# Antibody edits against a NIPSNAP domain-containing protein

Target, a NIPSNAP domain-containing protein from Bacillales: MIYRRKMYRVSPRIIDDFNLHFNQTLLPTQLKYGSRLVGRWMTTHADGEVEVFAIWEYDSFEEYERIEANVRGDEAHVKRVQDWYGKWGGRENLKEHFYHIDQDFIDTTVT

Starting antibody Fv, with heavy (HC) and light (LC) chains each numbered sequentially: VH: QVQLVQSGAEVKKPGASVKVSCKASGYRFTGRFVNWMRQAPGQGLEWMGWIGPNSDYHTYADKFQGRVTFTLDTSISTAYMELSRLRSDDTAVYYCARYRVRNISESAYWGQGTLVTVSS VL: DVVMTQSPLSLPVTLGQPASISCRSSQSQYNDYLGWGIHWYLQKPGQSPQLLIYLGFFQASGVPDRFSGSGSGTDFTLKISRVEAEDVGVYYCMQDLVPPLTFGQGTKLEIK

Here is the predicted structure of the unmutated complex.
Amino acid sequence: MIYRRKMYRVSPRIIDDFNLHFNQTLLPTQLKYGSRLVGRWMTTHADGEVEVFAIWEYDSFEEYERIEANVRGDEAHVKRVQDWYGKWGGRENLKEHFYHIDQDFIDTTVT
Amino acid sequence: QVQLVQSGAEVKKPGASVKVSCKASGYRFTGRFVNWMRQAPGQGLEWMGWIGPNSDYHTYADKFQGRVTFTLDTSISTAYMELSRLRSDDTAVYYCARYRVRNISESAYWGQGTLVTVSS
Amino acid sequence: DVVMTQSPLSLPVTLGQPASISCRSSQSQYNDYLGWGIHWYLQKPGQSPQLLIYLGFFQASGVPDRFSGSGSGTDFTLKISRVEAEDVGVYYCMQDLVPPLTFGQGTKLEIK
């Protein structure tokens, strides 16, 4: 059992559409190939930037790798993601709204 | 801040083995992948493989399969790379690096490098 | 293995002038994260490599704004808007989407 934490720092202008994109496009494809979402949360900082993070659960790192390969190979999903990028003027223009992107694998402390 | 401190330079004869250590200081080492790279004199960077996170999971690049072993001692926040059956073309600076898995984050940490010289 | 091909391999530049380094991958670097599975490193003389740009266009922490990344699919570019003396070294692109992790050959940037 392993846990992946995904983290973003984004502009307030994109957060509503980003959350919609997650719920309608990203999440369904992850679930289709076997990812399990523990939760996804956000908070707004004093400077107006929005922090978003999610925790995913996998049986093993090999299973995570297999799922990611399947997601990347899903051409319909890839097209839906590319269409979303196009809505915001393409991947390079999106970087003005995504200030920080990170992930790591984390340990549970619950026994 | 995470710092990676590697063991000192080594001179080896062909056929010997070398074990390079990579100690993390700062926060906990667990839950992290450690990558190993090398750089022969005047040459580019070559990935040797990775180990982690804090598991039996490791991958060796095909070129090193059968000669390299990665280990992790989380109790002292230290990763090890052992390369056996050394030959003169293994002369290189060996680097450990920690970055957040696959999709690198805004921060990546590299050790200072360990020169391994293989000569008769 | 994914082959990363850099050009030029040697790049003499006048101080204060722009510089541009290309990197081509043998297969698409698409990932489902924002960005691409390609990263840029600088190795200054006598130092370890340091991350400049991650996911094709995000600046690493502490990297000056004069460094930028662009590109898509298989073709990526690192740009330096105004070269400074401290920018001397060897630049590498690297992909981590498909193991094994692979580096470009390096581009040696020198001041004329």

All structures and binding effects described here were computed, and none was measured.

## 1. LC Leu55Ala

LC Leu55Ala, in CDR-L2, was predicted to impair binding severely. The leucine had rested against Ile101 on a target strand, and alanine offers much less nonpolar surface. The variant could not be placed reliably on the target, so lost packing is only a plausible explanation. The starting design remained the incumbent.

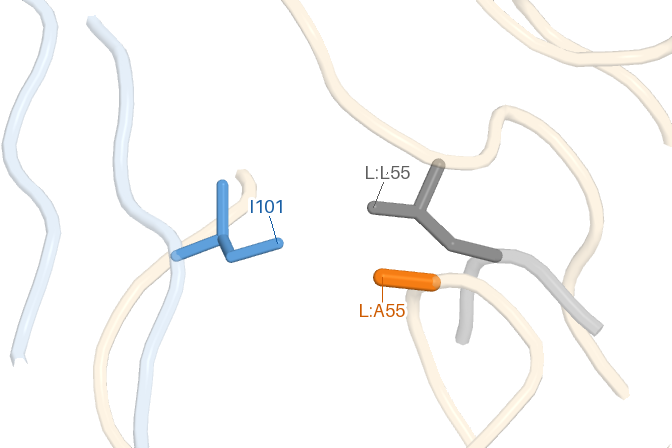
LC Leu55Ala beside target Ile101, with the old side chain in gray, the new one in orange and the target in blue. Throughout, dashed lines are the polar contacts of just the one model drawn; a bond that most other predictions lack is treated as absent in the text.

## 2. LC Tyr30Phe/Leu34Ile

The CDR-L1 pair LC Tyr30Phe/Leu34Ile was computed to be favorable and became the incumbent. LC Phe30 kept the tyrosine's contacts with target Val78 and Arg91 and added Val81 and Gln82. LC Ile34 stayed against target Leu94, Phe98 and Ile101 while trading Tyr85 for Trp84. Nearby, LC Asp32 gained packing against target Leu26. Removing a hydroxyl and moving a branch may have improved the fit to this largely nonpolar surface, though neither edit was tested alone.

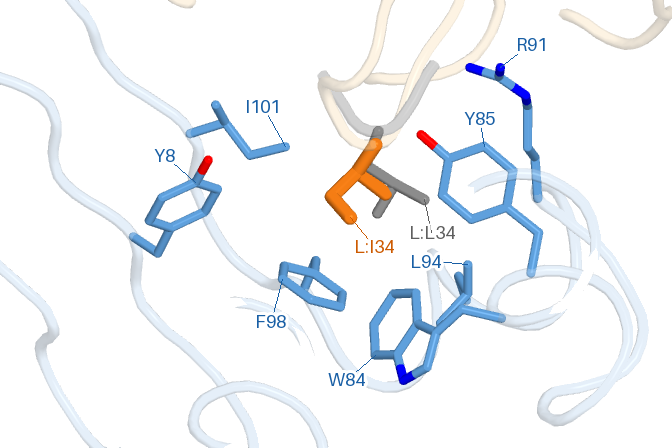
LC Leu34Ile among target Trp84, Tyr85, Leu94, Phe98 and Ile101.

## 3. LC Phe57Tyr

Predicted binding was essentially unchanged by LC Phe57Tyr in CDR-L2, and the edit was not kept. Both rings lay against target Arg91, Glu92 and Lys95, which suggests that the hydroxyl was accommodated without finding a useful partner.

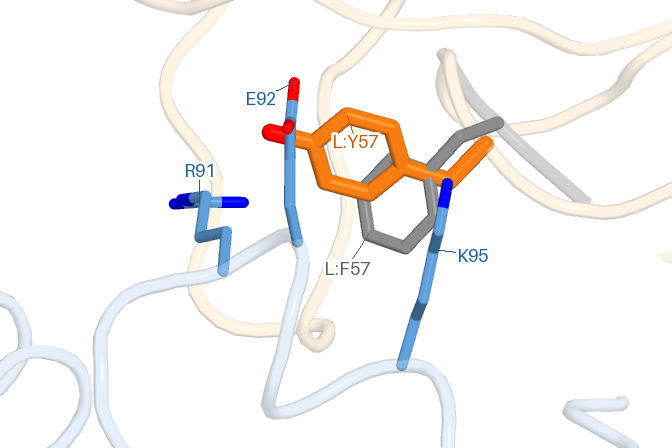
LC Phe57Tyr beside target Arg91, Glu92 and Lys95.

## 4. HC Tyr57Met/Arg102Phe

HC Tyr57Met/Arg102Phe was computed to be about neutral, leaving the incumbent in place. In CDR-H2, methionine touched target Phe61 as tyrosine had. In CDR-H3, the arginine's salt bridge to target Glu65 and backbone hydrogen bond to Gln103 gave way to phenylalanine packing against Phe61. HC Val101 also met target Gln103. The new packing may have offset the lost polar bonds.

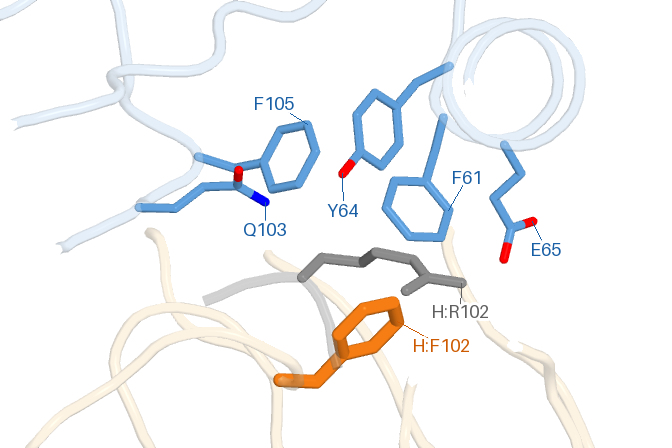
HC Arg102Phe near target Phe61, Glu65 and Gln103.

## 5. LC Asp32Ile/Phe57Glu

LC Asp32Ile/Phe57Glu was predicted to impair binding and was dropped. The CDR-L1 aspartate had hydrogen-bonded to target His77 and touched Leu26 and Val81, although it sat near the like-charged Glu68. Isoleucine instead met target Val71 and made a backbone hydrogen bond to Tyr85. LC Glu57 formed salt bridges with target Arg91 and Lys95 but lacked the ring's packing against Arg91 and Glu92. LC Phe30 also lost target Val81, and LC Phe58 lost target Lys95. The new charge pairs apparently could not make up for the combined losses.

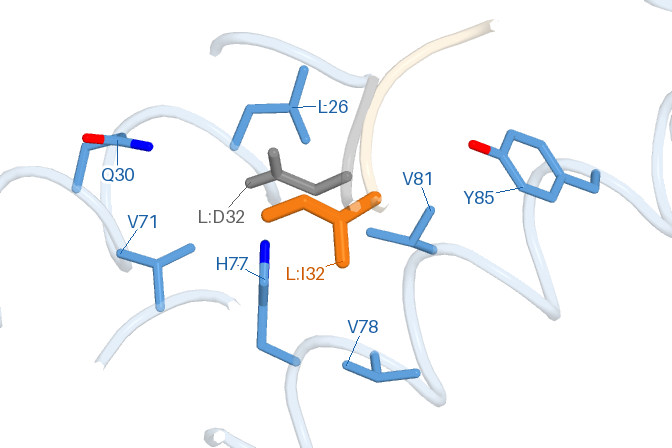
LC Asp32Ile with target Leu26, Val71, His77, Val81 and Tyr85.

## 6. LC Tyr33Asp

A single CDR-L1 edit, LC Tyr33Asp, was predicted to improve binding and was carried forward. Tyrosine had hydrogen-bonded to target Arg4 and leaned on Lys6. Aspartate formed a salt bridge with that lysine, packed against and hydrogen-bonded to target Tyr8, and made a backbone hydrogen bond to Tyr85. LC Phe30 now reached target Tyr85, and LC Ile34 reached target Lys95. A short acid probably suited this strand because the lysine supplied an opposite charge and the nearby tyrosine a hydrogen-bond donor.

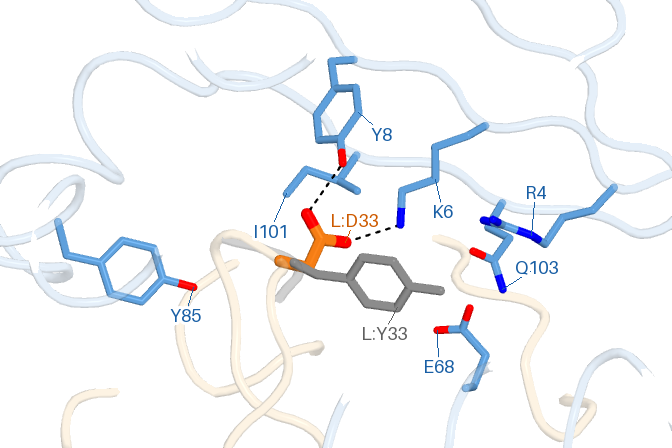
LC Tyr33Asp with target Arg4, Lys6, Tyr8 and Tyr85.

## 7. HC Gly31Ser with LC Ile34Leu/Leu55Phe

Combining HC Gly31Ser with LC Ile34Leu/Leu55Phe was computed to be unfavorable, so the incumbent stood. HC position 31, in CDR-H1, only grazed the target with either residue. LC Leu34 regained target Tyr85 but gave up Trp84 and Lys95, while LC Phe55 lost target Ile101 and found no stable replacement. Packing between LC Asp33 and target Tyr8 also disappeared. The ring may have fitted poorly in the leucine's place, but its effect cannot be separated from the other edits.

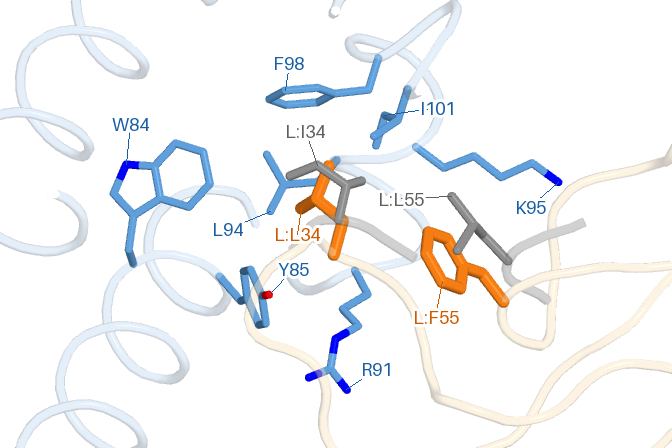
LC Ile34Leu/Leu55Phe with target Trp84, Tyr85, Lys95 and Ile101.

## 8. LC Asn31Tyr/Gly35Glu/Leu55Ile

The variant LC Asn31Tyr/Gly35Glu/Leu55Ile was predicted to impair binding and was set aside. LC Asn31 had made backbone hydrogen bonds to target Tyr85 and Arg91, whereas tyrosine merely brushed the surface. LC Glu35 exchanged the glycine's backbone bond to target Arg91 for a salt bridge with Lys6 and packing against Ile101. LC Ile55 preserved the leucine's contact, but HC Arg102 lost its bridge to target Glu65. One reading is that the larger side chains rearranged CDR-L1, since glycine and asparagine allow backbone shapes that other residues resist.

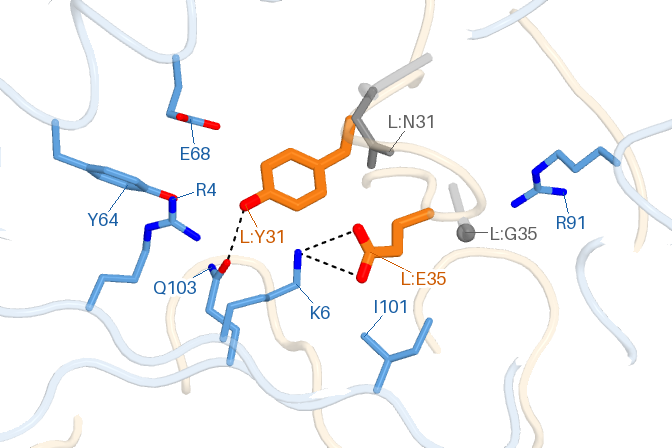
LC Asn31Tyr/Gly35Glu with target Lys6, Glu68, Arg91 and Ile101.

## 9. HC Arg32Asn/Asn103Lys/Ile104Gln

HC Arg32Asn/Asn103Lys/Ile104Gln was computed to be unfavorable and was not retained. In CDR-H1, replacing the arginine removed a salt bridge to target Asp104. In CDR-H3, HC Lys103 picked up that partner but also approached the positive target Arg5. HC Gln104 lost the isoleucine's packing and backbone-to-backbone hydrogen bond with target Gln103. Repulsion and lost backbone pairing may have outweighed the gains, which included a bridge from HC Arg28 to target Asp107.

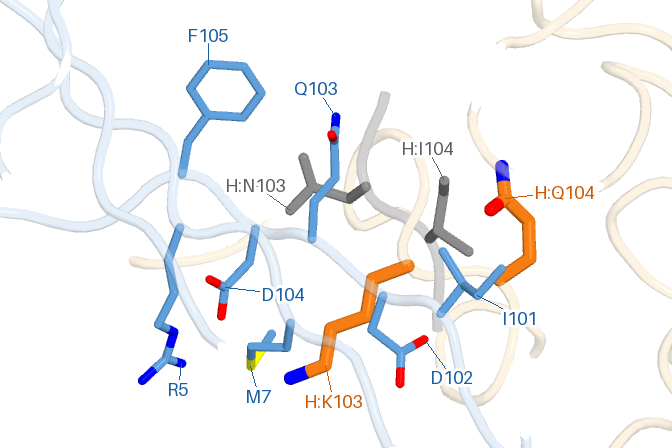
HC Asn103Lys/Ile104Gln near target Arg5, Asp102, Gln103 and Asp104.

## 10. HC Asn103Gly with LC Asp32Asn

Little change in binding was predicted for HC Asn103Gly with LC Asp32Asn, and the incumbent stayed. The glycine gave up only a glancing contact with target Gln103. LC Asn32 hydrogen-bonded to target Glu68, whose charge the aspartate had shared, and shifted from Leu26, His77 and Val81 toward Val71 and Arg72. However, LC Asn31 lost its backbone bonds to target Tyr85 and Arg91, possibly cancelling any relief from repulsion.

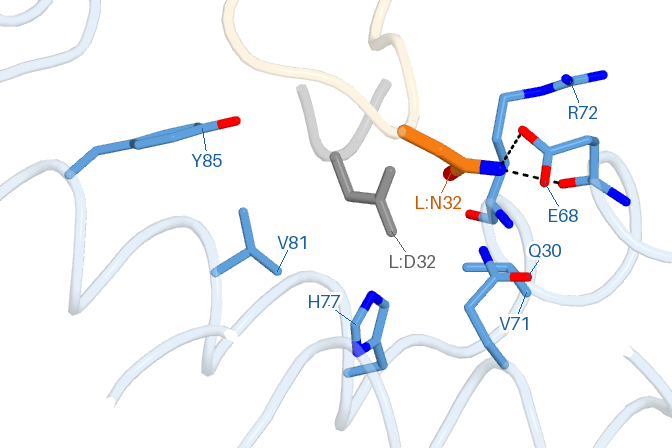
LC Asp32Asn among target Glu68, Val71, Arg72 and His77.

## 11. HC Asn103Tyr

On its own, HC Asn103Tyr was computed to be roughly neutral and was not adopted. Tyrosine packed against target Gln103, which asparagine had scarcely reached, while target Lys95 exchanged contact with LC Ile34 for LC Phe58. Together with the glycine variant, this suggests that size mattered little at this CDR-H3 position.

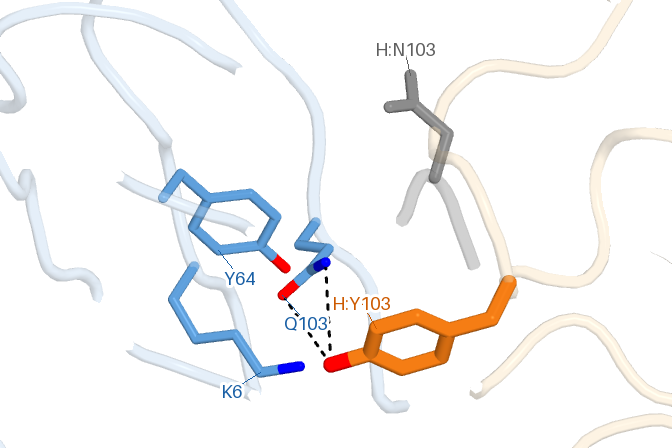
HC Asn103Tyr near target Lys6, Tyr64 and Gln103, with the old binder overlaid on the new pose.

## 12. LC Phe30Met/Ile34Met

Placing methionines in CDR-L1, as LC Phe30Met/Ile34Met, was predicted to impair binding, and neither was kept. LC Met30 retained the ring's partners except target Arg91, while LC Met34 gained target Tyr85 and lost Lys95. Elsewhere, packing against target His77, His100 and Gln103 was reduced. Flexible methionines may cost more to hold in place, but the contacts alone did not clearly explain the result.

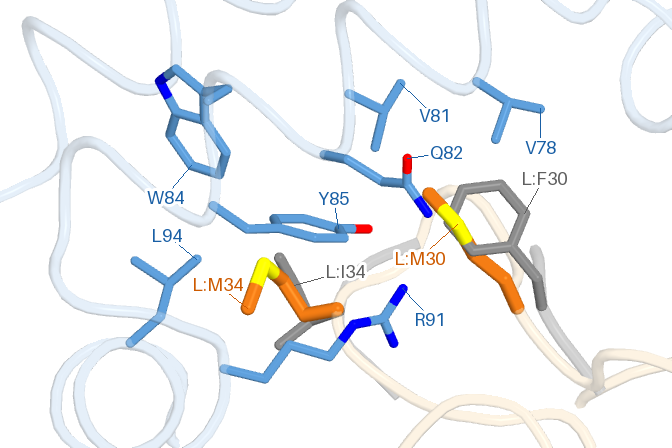
LC Phe30Met/Ile34Met with target Val78, Val81, Trp84, Tyr85 and Arg91.

## 13. HC Arg32Lys with LC Leu55Ile/Phe58Leu

HC Arg32Lys with LC Leu55Ile/Phe58Leu was computed to be unfavorable, leaving the incumbent unchanged. Lysine preserved the salt bridge to target Asp104 but came near the like-charged Arg5. LC Ile55 still met target Ile101. LC Phe58, in CDR-L2, had packed against target Phe98 and Ile101, whereas leucine only skimmed Lys95 and Phe98. Losing the ring's reach could have contributed, as could the new repulsion.

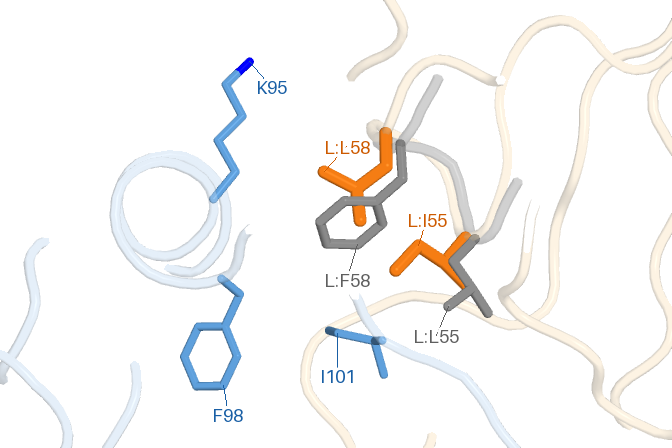
LC Leu55Ile/Phe58Leu beside target Lys95, Phe98 and Ile101.

## 14. LC Trp36Asp/Gly56Glu/Pro99Leu

LC Trp36Asp/Gly56Glu/Pro99Leu was predicted to improve binding and became the incumbent. The CDR-L1 tryptophan had lain against target Arg91, and the CDR-L2 glycine had lacked a stable partner. Both new acids formed salt bridges with that arginine, whose broad charged group can engage several oxygens. In CDR-L3, leucine packed against target Glu65, which proline had hardly touched. These gains seemingly outweighed LC Phe30 losing target Tyr85 and Arg91, although no single edit can take the credit.

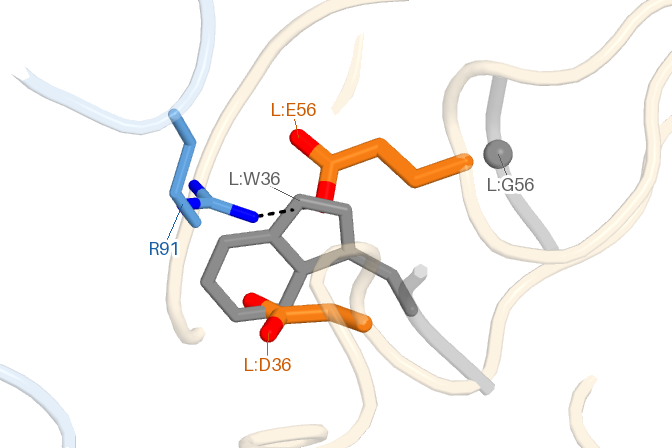
LC Trp36Asp/Gly56Glu around target Arg91.

## 15. HC Val101Asn

HC Val101Asn, in CDR-H3, was predicted to leave binding about the same and was not carried forward. Valine had made no lasting contact, while asparagine touched target Phe105 and made a backbone hydrogen bond to Gln103. HC Tyr57 meanwhile lost its packing against target Ile2, perhaps balancing the gain.

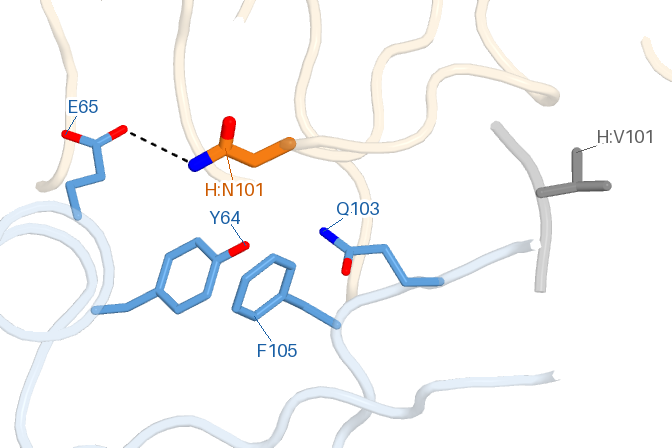
HC Val101Asn near target Gln103 and Phe105, with the old binder overlaid on the new pose.

## The resulting design

Variant 14 was the best overall, with far stronger predicted binding than the starting design. It carried LC Tyr30Phe/Tyr33Asp/Leu34Ile/Trp36Asp/Gly56Glu/Pro99Leu and an unchanged HC.

Final sequence: VH: QVQLVQSGAEVKKPGASVKVSCKASGYRFTGRFVNWMRQAPGQGLEWMGWIGPNSDYHTYADKFQGRVTFTLDTSISTAYMELSRLRSDDTAVYYCARYRVRNISESAYWGQGTLVTVSS VL: DVVMTQSPLSLPVTLGQPASISCRSSQSQFNDDIGDGIHWYLQKPGQSPQLLIYLEFFQASGVPDRFSGSGSGTDFTLKISRVEAEDVGVYYCMQDLVLPLTFGQGTKLEIK

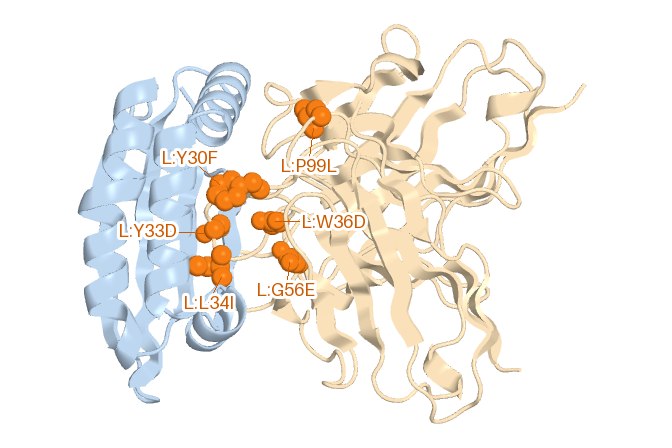
The final complex, with the target in pale blue, the binder in pale orange and side chains that differ from the start as orange spheres.

## What the target wants

The predictions favored nonpolar packing from CDR-L1 and CDR-L2: LC Phe30 against target Val78 and Val81, and LC Ile34 among target Trp84, Leu94, Phe98 and Ile101. Target Ile101 was also covered by LC Leu55 and the aromatic LC Phe58, while either phenylalanine or tyrosine served at LC position 57. Around this packing they favored well-placed acids: LC Asp33 facing target Lys6 and Tyr8, and LC Asp36 and LC Glu56 facing target Arg91, a pair tested only together with LC Leu99.

HC Phe33 and HC Trp50 covered target Phe61, and HC Glu106 hydrogen-bonded to target His100, but these positions were never varied. Added CDR-H3 contacts brought no predicted gain.

The predictions argued most clearly against shrinking LC Leu55 to alanine. With less certainty, because the edits came in groups, they disfavored bulky replacements for LC Asn31 and LC Gly35, methionines at LC positions 30 and 34, a nonpolar LC position 32, removal of the rings at LC positions 57 and 58, and lysines near target Arg5. New salt bridges accompanied better predicted binding where the main packing survived, but were no guarantee of it.